Researcher: This site on the DNA polymerase beta subunit from Ferroplasma mixes lysines and arginines with acidic side chains and exposed hydrophobic ones. An antibody has to cover the nonpolar patches while giving partners to the charges it shields from water.

The target sequence is: MQKKYSNSVPKIYKLDYKLIMDKLKEYANRCEAKGSVLTILIGSLAKKDYSPFSDADIVIINKTQKNIIDFLAPDMPIDIEPRLYTINEIYNMSKEKKRIVYEMVKNGIVLSGDKDLLDKIRELYYR

The starting antibody Fv is: VH: QVQLVQSGAEVKKPGASVKVSCKASGYTSTSYDIHWVRQAPGQGLEWMGYIRIKTGRAKYNEKFKGKATMTSDTSASTAYMELSSLRSDDTAVYYCARGDKQDFALDYWGQGTTVTVSS VL: DIVMTQSPSTLSASVGDRVTITCKASQSTESGLAWYQQKPGKAPKLLISDASKLQSGVPSRFSGSGSGTEFTLTISSLQPDDFATYFCQQDRSKPYTFGQGTKLEIK

Computed backbone of the complex, before any changes:
């Protein structure tokens, strides 16, 4: 069976930032229940330069590879863009100074998980 | 070696539709998105949006909502873009390009598909 | 939308010249800027990502610099293969937008 998503439409005409952040923390708790060790919001919502059409870019770090299908959340009031990495992948990306790691350590908002892991990521990125 | 191979040129009449394909090979498609970029004759580049092949989830430049529909076939590692209600000003070369989820730049491009709309 | 403005629109130069192309953003893109080269009838080719990160296989005579709202692409010693059109693109905020292009022509 082929999985398909239609064209995105804005789910919110008027973005209530506090409501969205509460729902994102609820989503992050679901990720943690699936074994995720760190969940961080990046992008326009984290930078507070969002619009009613913004999505939520969420970096999700796990000990092992996970299937992205299990992290989709069509029930959320905003589109979720999950970005899955293992701890080893994120360490290597940090050493390579990948742009997404810069967004995590500079502008990211921790939704759940191990802040000591984020500190290690920051140390590797700036080393 | 990374390759993005697009379907061949199309000539259409106003009001018709066209579906362009972009087959990706030489890399793990789950690490990248497929972006679509258009270039009208003698003009610059316009970003149209991207699709994640594995999830079928697309994000559009607002300018092209209602004109373009992006879909994918995960088993074929292929992204598609359909343009509807074609007008003469939809005449352009349409590129697919690979977007790195880690670095965001468009590092490999398809050869382009020329769509000509003439009455 | 972030508007990207390139200057000059056309640049005439000779083999061996040092050339500089400027890209200005209507609002900060931080380091989120890429440079592409396009030859007639061909797809664009990525040269520089993240304002200054040279891509594999791109000659070292190409370099990028800048941050925030002003960026430059420099070719230190122009070669015959470098006559092309160059585009900048911001990738900080959707929609990702391109500059209008700079055509580099032989003098």

Numbering runs sequentially along each chain, and heavy or light marks an antibody residue. What are the comparisons based on?

Modeller: Every structure and every effect on binding here comes from computation, not from measurement. Each variant is compared with the baseline, the best design up to that point.

Researcher: What does heavy Phe104→Glu, in CDR-H3, do?

Modeller: It ranks worse. The phenyl ring lies against target Arg99 and Ile100, whereas the glutamate variant cannot be placed reliably. Glutamate could in principle pair with arginine, but the loss of nonpolar surface probably matters more.

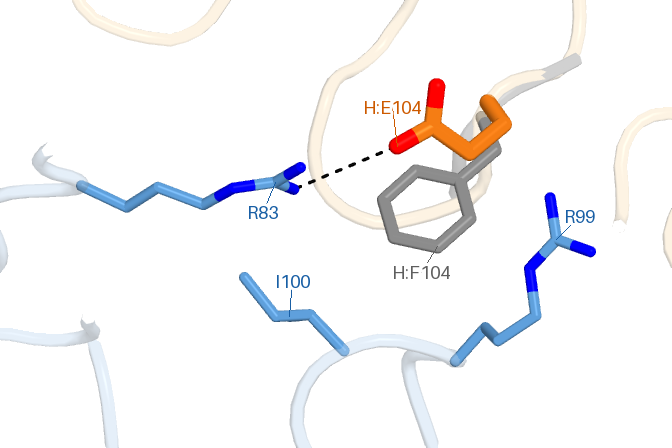
Heavy Phe104→Glu near target Arg83, Arg99 and Ile100, with the old side chain gray, the new one orange and target residues blue. Here and below, any dashes link polar atoms that lie close in one sampled model; the description keeps to bonds found in a majority of the models.

Researcher: And next door, heavy Asp103→Tyr?

Modeller: The calculation disfavors it. Aspartate rests against target Lys98, forms a salt bridge with it and hydrogen-bonds to the backbone of target Arg99. The tyrosine's position is uncertain, but a neutral ring cannot supply that ion pair.

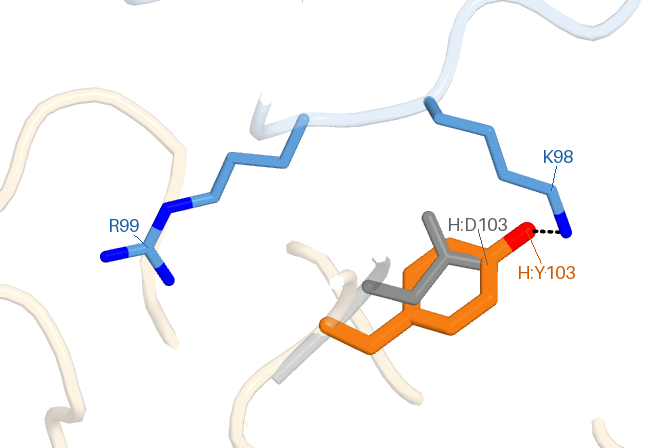
Heavy Asp103→Tyr beside target Lys98 and Arg99.

Researcher: How does heavy Phe104→Gln fare?

Modeller: It gives a predicted loss, with no dependable pose. Glutamine is neutral, so negative charge cannot be the only difficulty at this position. Both polar replacements give up the ring that covers target Arg99 and Ile100.

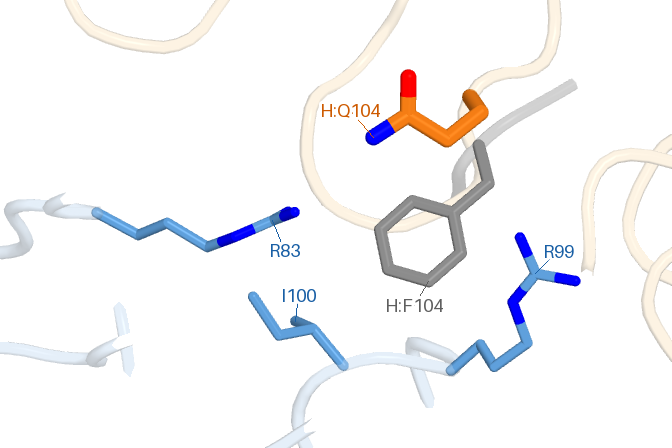
Heavy Phe104→Gln with target Arg83, Arg99 and Ile100.

Researcher: What about heavy Asp103→Gln together with light Lys94→Tyr, in CDR-L3?

Modeller: The pair ranks worse. It removes the charges behind two salt bridges, heavy Asp103 to target Lys98 and light Lys94 to target Asp55. The new arrangement is unresolved, and either change could be responsible.

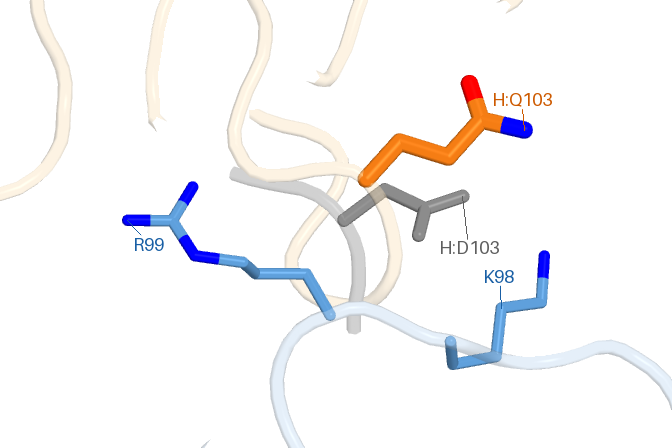
Heavy Asp103→Gln, laid onto the earlier design's pose, near target Lys98 and Arg99.

Researcher: What happens with light Arg92→Tyr, also in CDR-L3?

Modeller: There is a large predicted gain, and this becomes the baseline. Arginine forms a salt bridge with target Asp49, but also presses against the positively charged target Lys47. Tyrosine keeps the packing on that lysine and adds a backbone hydrogen bond to it, so relief of repulsion plausibly outweighs the lost bridge. Shifts elsewhere may contribute: heavy Lys101 gains contact with target Tyr85, and light Lys53 no longer holds its charge near target Lys98.

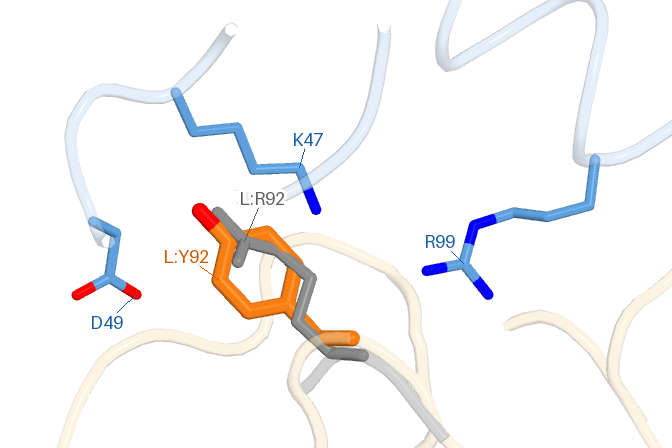
Light Arg92→Tyr among target Lys47, Asp49 and Arg99.

Researcher: The next round combines heavy Phe104→Met with light Glu30→Asp, in CDR-L1.

Modeller: The modelled interaction gets much weaker. In the baseline, the ring touches target Arg99, Ile100 and Glu103, while the glutamate hydrogen-bonds to target Tyr102 and Asn107. Methionine lacks a flat face and aspartate has less reach. Either might matter, but the variant yields no trustworthy geometry.

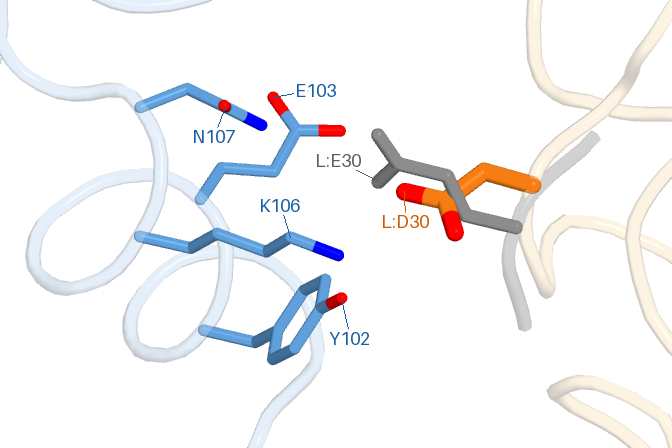
Light Glu30→Asp near target Tyr102, Glu103, Lys106 and Asn107.

Researcher: And heavy Asp103→Leu with light Lys53→Pro, in CDR-L2?

Modeller: They rank far worse, and the placement is uncertain. Leucine resembles aspartate in shape but cannot pair with the charge of target Lys98. Proline may also cost the hydrogen bond from light Lys53 to the backbone of target Lys97. The two effects cannot be separated.

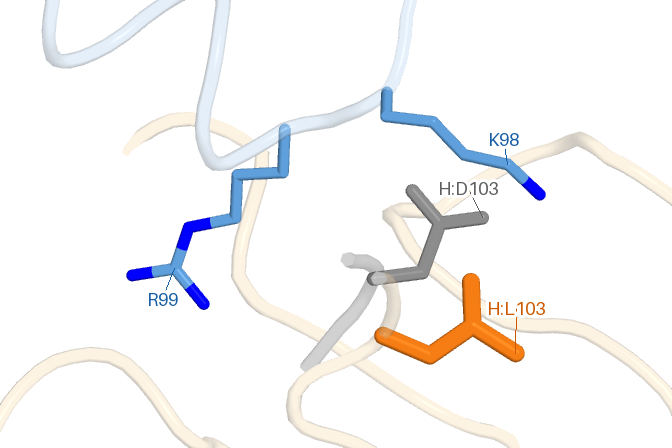
Heavy Asp103→Leu beside target Lys98 and Arg99.

Researcher: What does heavy Gln102→Phe do in CDR-H3?

Modeller: It is strongly disfavored by the calculation. Glutamine sits against target Met93 and Lys98, and its backbone hydrogen-bonds to those of target Arg99 and Ile100. Phenylalanine adds packing with target Tyr85 but loses the bond to Arg99. Heavy Phe104 also loses touch with target Glu103, and light Glu30 with target Asn107, suggesting that the ring disturbs the surrounding fit.

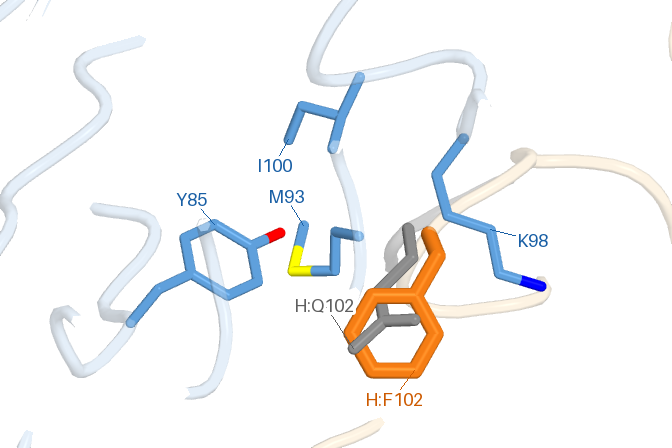
Heavy Gln102→Phe among target Tyr85, Met93, Lys98 and Ile100.

Researcher: How about heavy Asp103→Trp?

Modeller: That brings a large predicted loss, and no reliable pose emerges. A bulky indole replaces the small carboxylate paired with target Lys98. As with tyrosine, lost charge, added size or both could explain it.

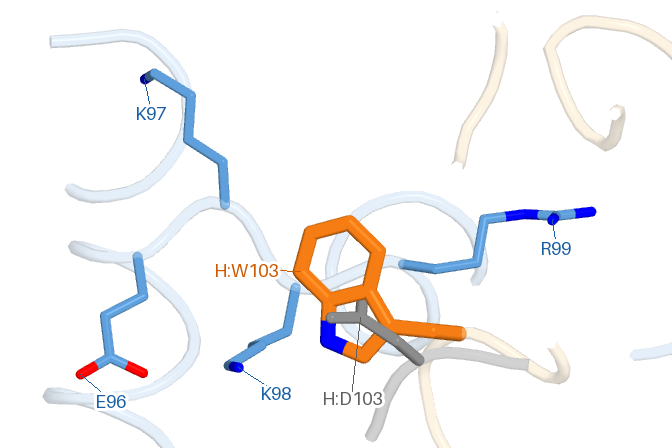
Heavy Asp103→Trp, laid onto the earlier design's pose, with target Glu96, Lys97, Lys98 and Arg99.

Researcher: What follows from heavy Gln102→Arg plus light Gly32→Ala, in CDR-L1?

Modeller: The variant ranks far worse, and neither residue can be positioned with confidence. Arginine would put positive charge where glutamine meets target Lys98. The glycine only grazes target Arg99, though an added methyl might crowd it. Both explanations are tentative.

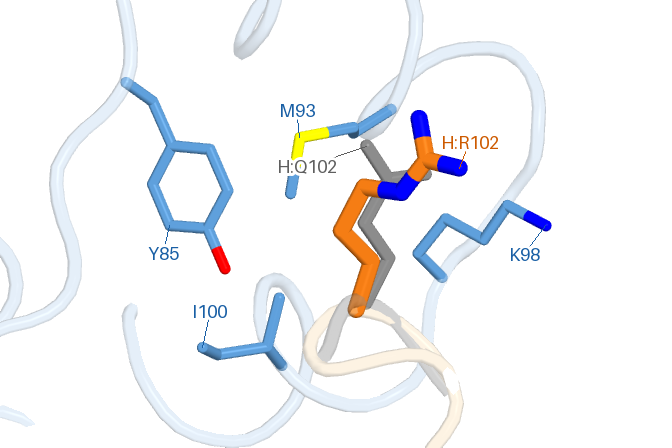
Heavy Gln102→Arg near target Tyr85, Met93, Lys98 and Ile100.

Researcher: And heavy Phe104→Thr on its own?

Modeller: The modelled interaction becomes much weaker, with the pose in doubt. A short, branched side chain probably cannot span target Arg99, Ile100 and Glu103 as the ring does.

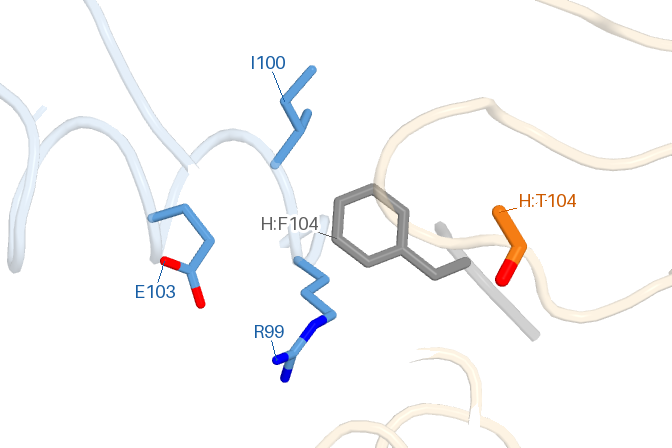
Heavy Phe104→Thr with target Arg99, Ile100 and Glu103.

Researcher: What about heavy Lys54→Leu, in CDR-H2, with heavy Lys101→Pro, in CDR-H3?

Modeller: Together they rank far better, and both enter the baseline. Leucine lies against target Ile68 as lysine does, but is a more natural hydrophobic partner. Proline exchanges the other lysine's packing and backbone hydrogen bond with target Tyr85 for a backbone hydrogen bond to target Arg83. Neighbouring heavy Gln102 gains packing against target Tyr85 and Ile100. Proline may steady the loop, and shedding two positive charges may suit this lysine-rich site, but neither change is tested alone.

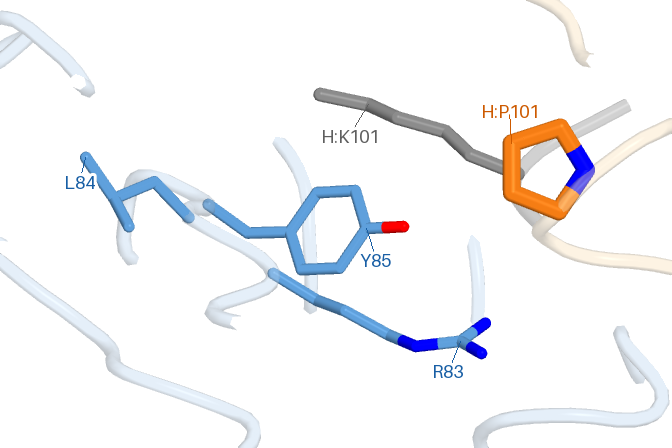
Heavy Lys101→Pro beside target Arg83, Leu84 and Tyr85.

Researcher: The next round pairs heavy Gln102→Met with light Ser93→Asn, in CDR-L3.

Modeller: The result is a predicted loss. Methionine keeps both backbone hydrogen bonds and most of the packing, losing only target Lys98. Asparagine retains serine's hydrogen bond to target Asp49 and adds one to target Lys47, while light Lys94 gains a salt bridge with target Asp55. These contacts do not readily explain the outcome.

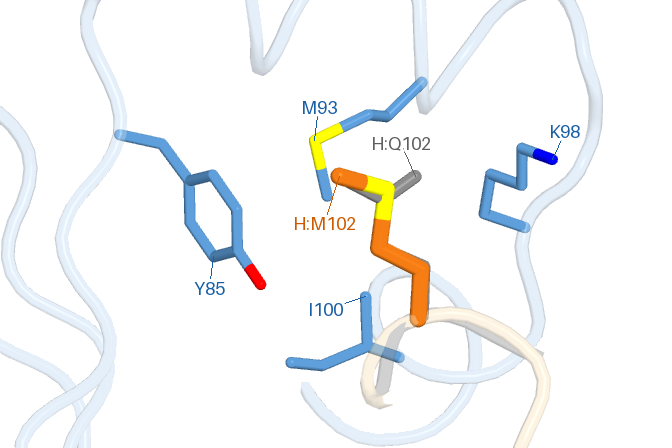
Heavy Gln102→Met among target Tyr85, Met93, Lys98 and Ile100.

Researcher: How do heavy Tyr50→Trp, in CDR-H2, and heavy Phe104→Met fare together?

Modeller: The calculation strongly disfavors them. Tyrosine and tryptophan both merely brush target Glu81. Methionine keeps contact with target Arg99 but loses Ile100 and Glu103, and the antibody shifts on the target. That fits a need for the phenyl ring, although tryptophan may share the blame.

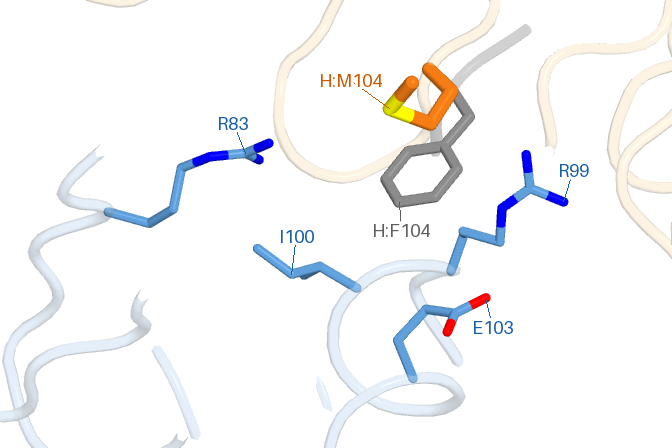
Heavy Phe104→Met near target Arg83, Arg99, Ile100 and Glu103.

Researcher: And heavy Arg52→Lys, in CDR-H2, with light Tyr92→Leu?

Modeller: This ranks worse. The lysine forms a salt bridge with target Glu81 and avoids the arginine's closeness to target Arg83. Leucine, however, only skims target Lys47, losing tyrosine's packing and backbone hydrogen bond, and light-chain hydrogen bonds to target Asp49 and Asn107 disappear. Those losses may outweigh the new bridge.

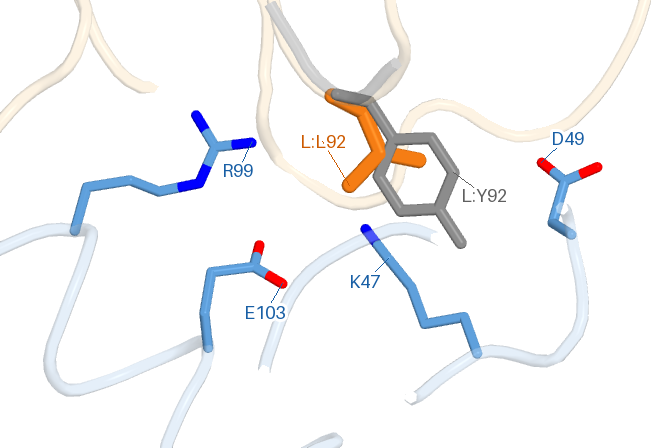
Light Tyr92→Leu with target Lys47, Asp49, Arg99 and Glu103.

Researcher: What does light Ser31→Ile, in CDR-L1, do?

Modeller: It is favored by the calculation and carried forward. Serine scarcely reaches target Tyr102, whereas isoleucine nestles against both that ring and target Arg99. The added nonpolar contact is a likely reason, and light Lys53 also gains a hydrogen bond to the backbone of target Lys97.

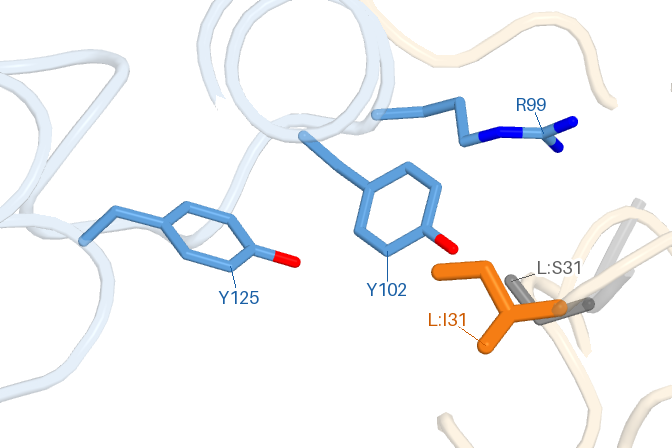
Light Ser31→Ile near target Arg99, Tyr102 and Tyr125.

Researcher: Which design ranks best overall?

Modeller: The one carrying heavy Lys54→Leu and Lys101→Pro with light Ser31→Ile and Arg92→Tyr. It ranks far better than the start, and its interface is predicted with confidence.

Its sequence is: VH: QVQLVQSGAEVKKPGASVKVSCKASGYTSTSYDIHWVRQAPGQGLEWMGYIRILTGRAKYNEKFKGKATMTSDTSASTAYMELSSLRSDDTAVYYCARGDPQDFALDYWGQGTTVTVSS VL: DIVMTQSPSTLSASVGDRVTITCKASQSTEIGLAWYQQKPGKAPKLLISDASKLQSGVPSRFSGSGSGTEFTLTISSLQPDDFATYFCQQDYSKPYTFGQGTKLEIK

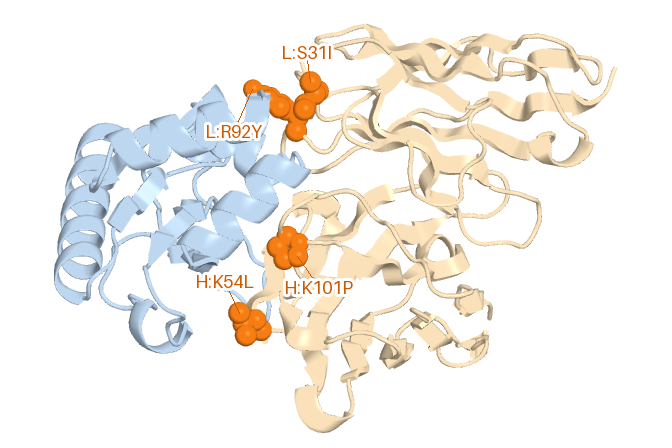
The whole final complex, with the target pale blue, the antibody pale orange and side chains that differ from the start as orange spheres.

Researcher: So what does this target want from a binder?

Modeller: The predictions favor an interface centred on target Lys98, Arg99 and Ile100. Heavy Gln102 supplies packing and backbone hydrogen bonds, heavy Asp103 a small acid for the lysine, and heavy Phe104 an aromatic face. Light Asp50 and Asp91 pair with the arginine, while farther out heavy Arg52 and Arg57 pair with target Glu81.

Around that core, the predictions prefer uncharged packing residues: light Tyr92 against target Lys47, light Ile31 against target Arg99 and Tyr102, and, as a pair, heavy Leu54 at target Ile68 with heavy Pro101 by target Arg83. They argue against positive charge beside target Lys47, against giving up the acid at heavy 103 or the ring at heavy 104, and against extra bulk at heavy 102 that costs a backbone hydrogen bond.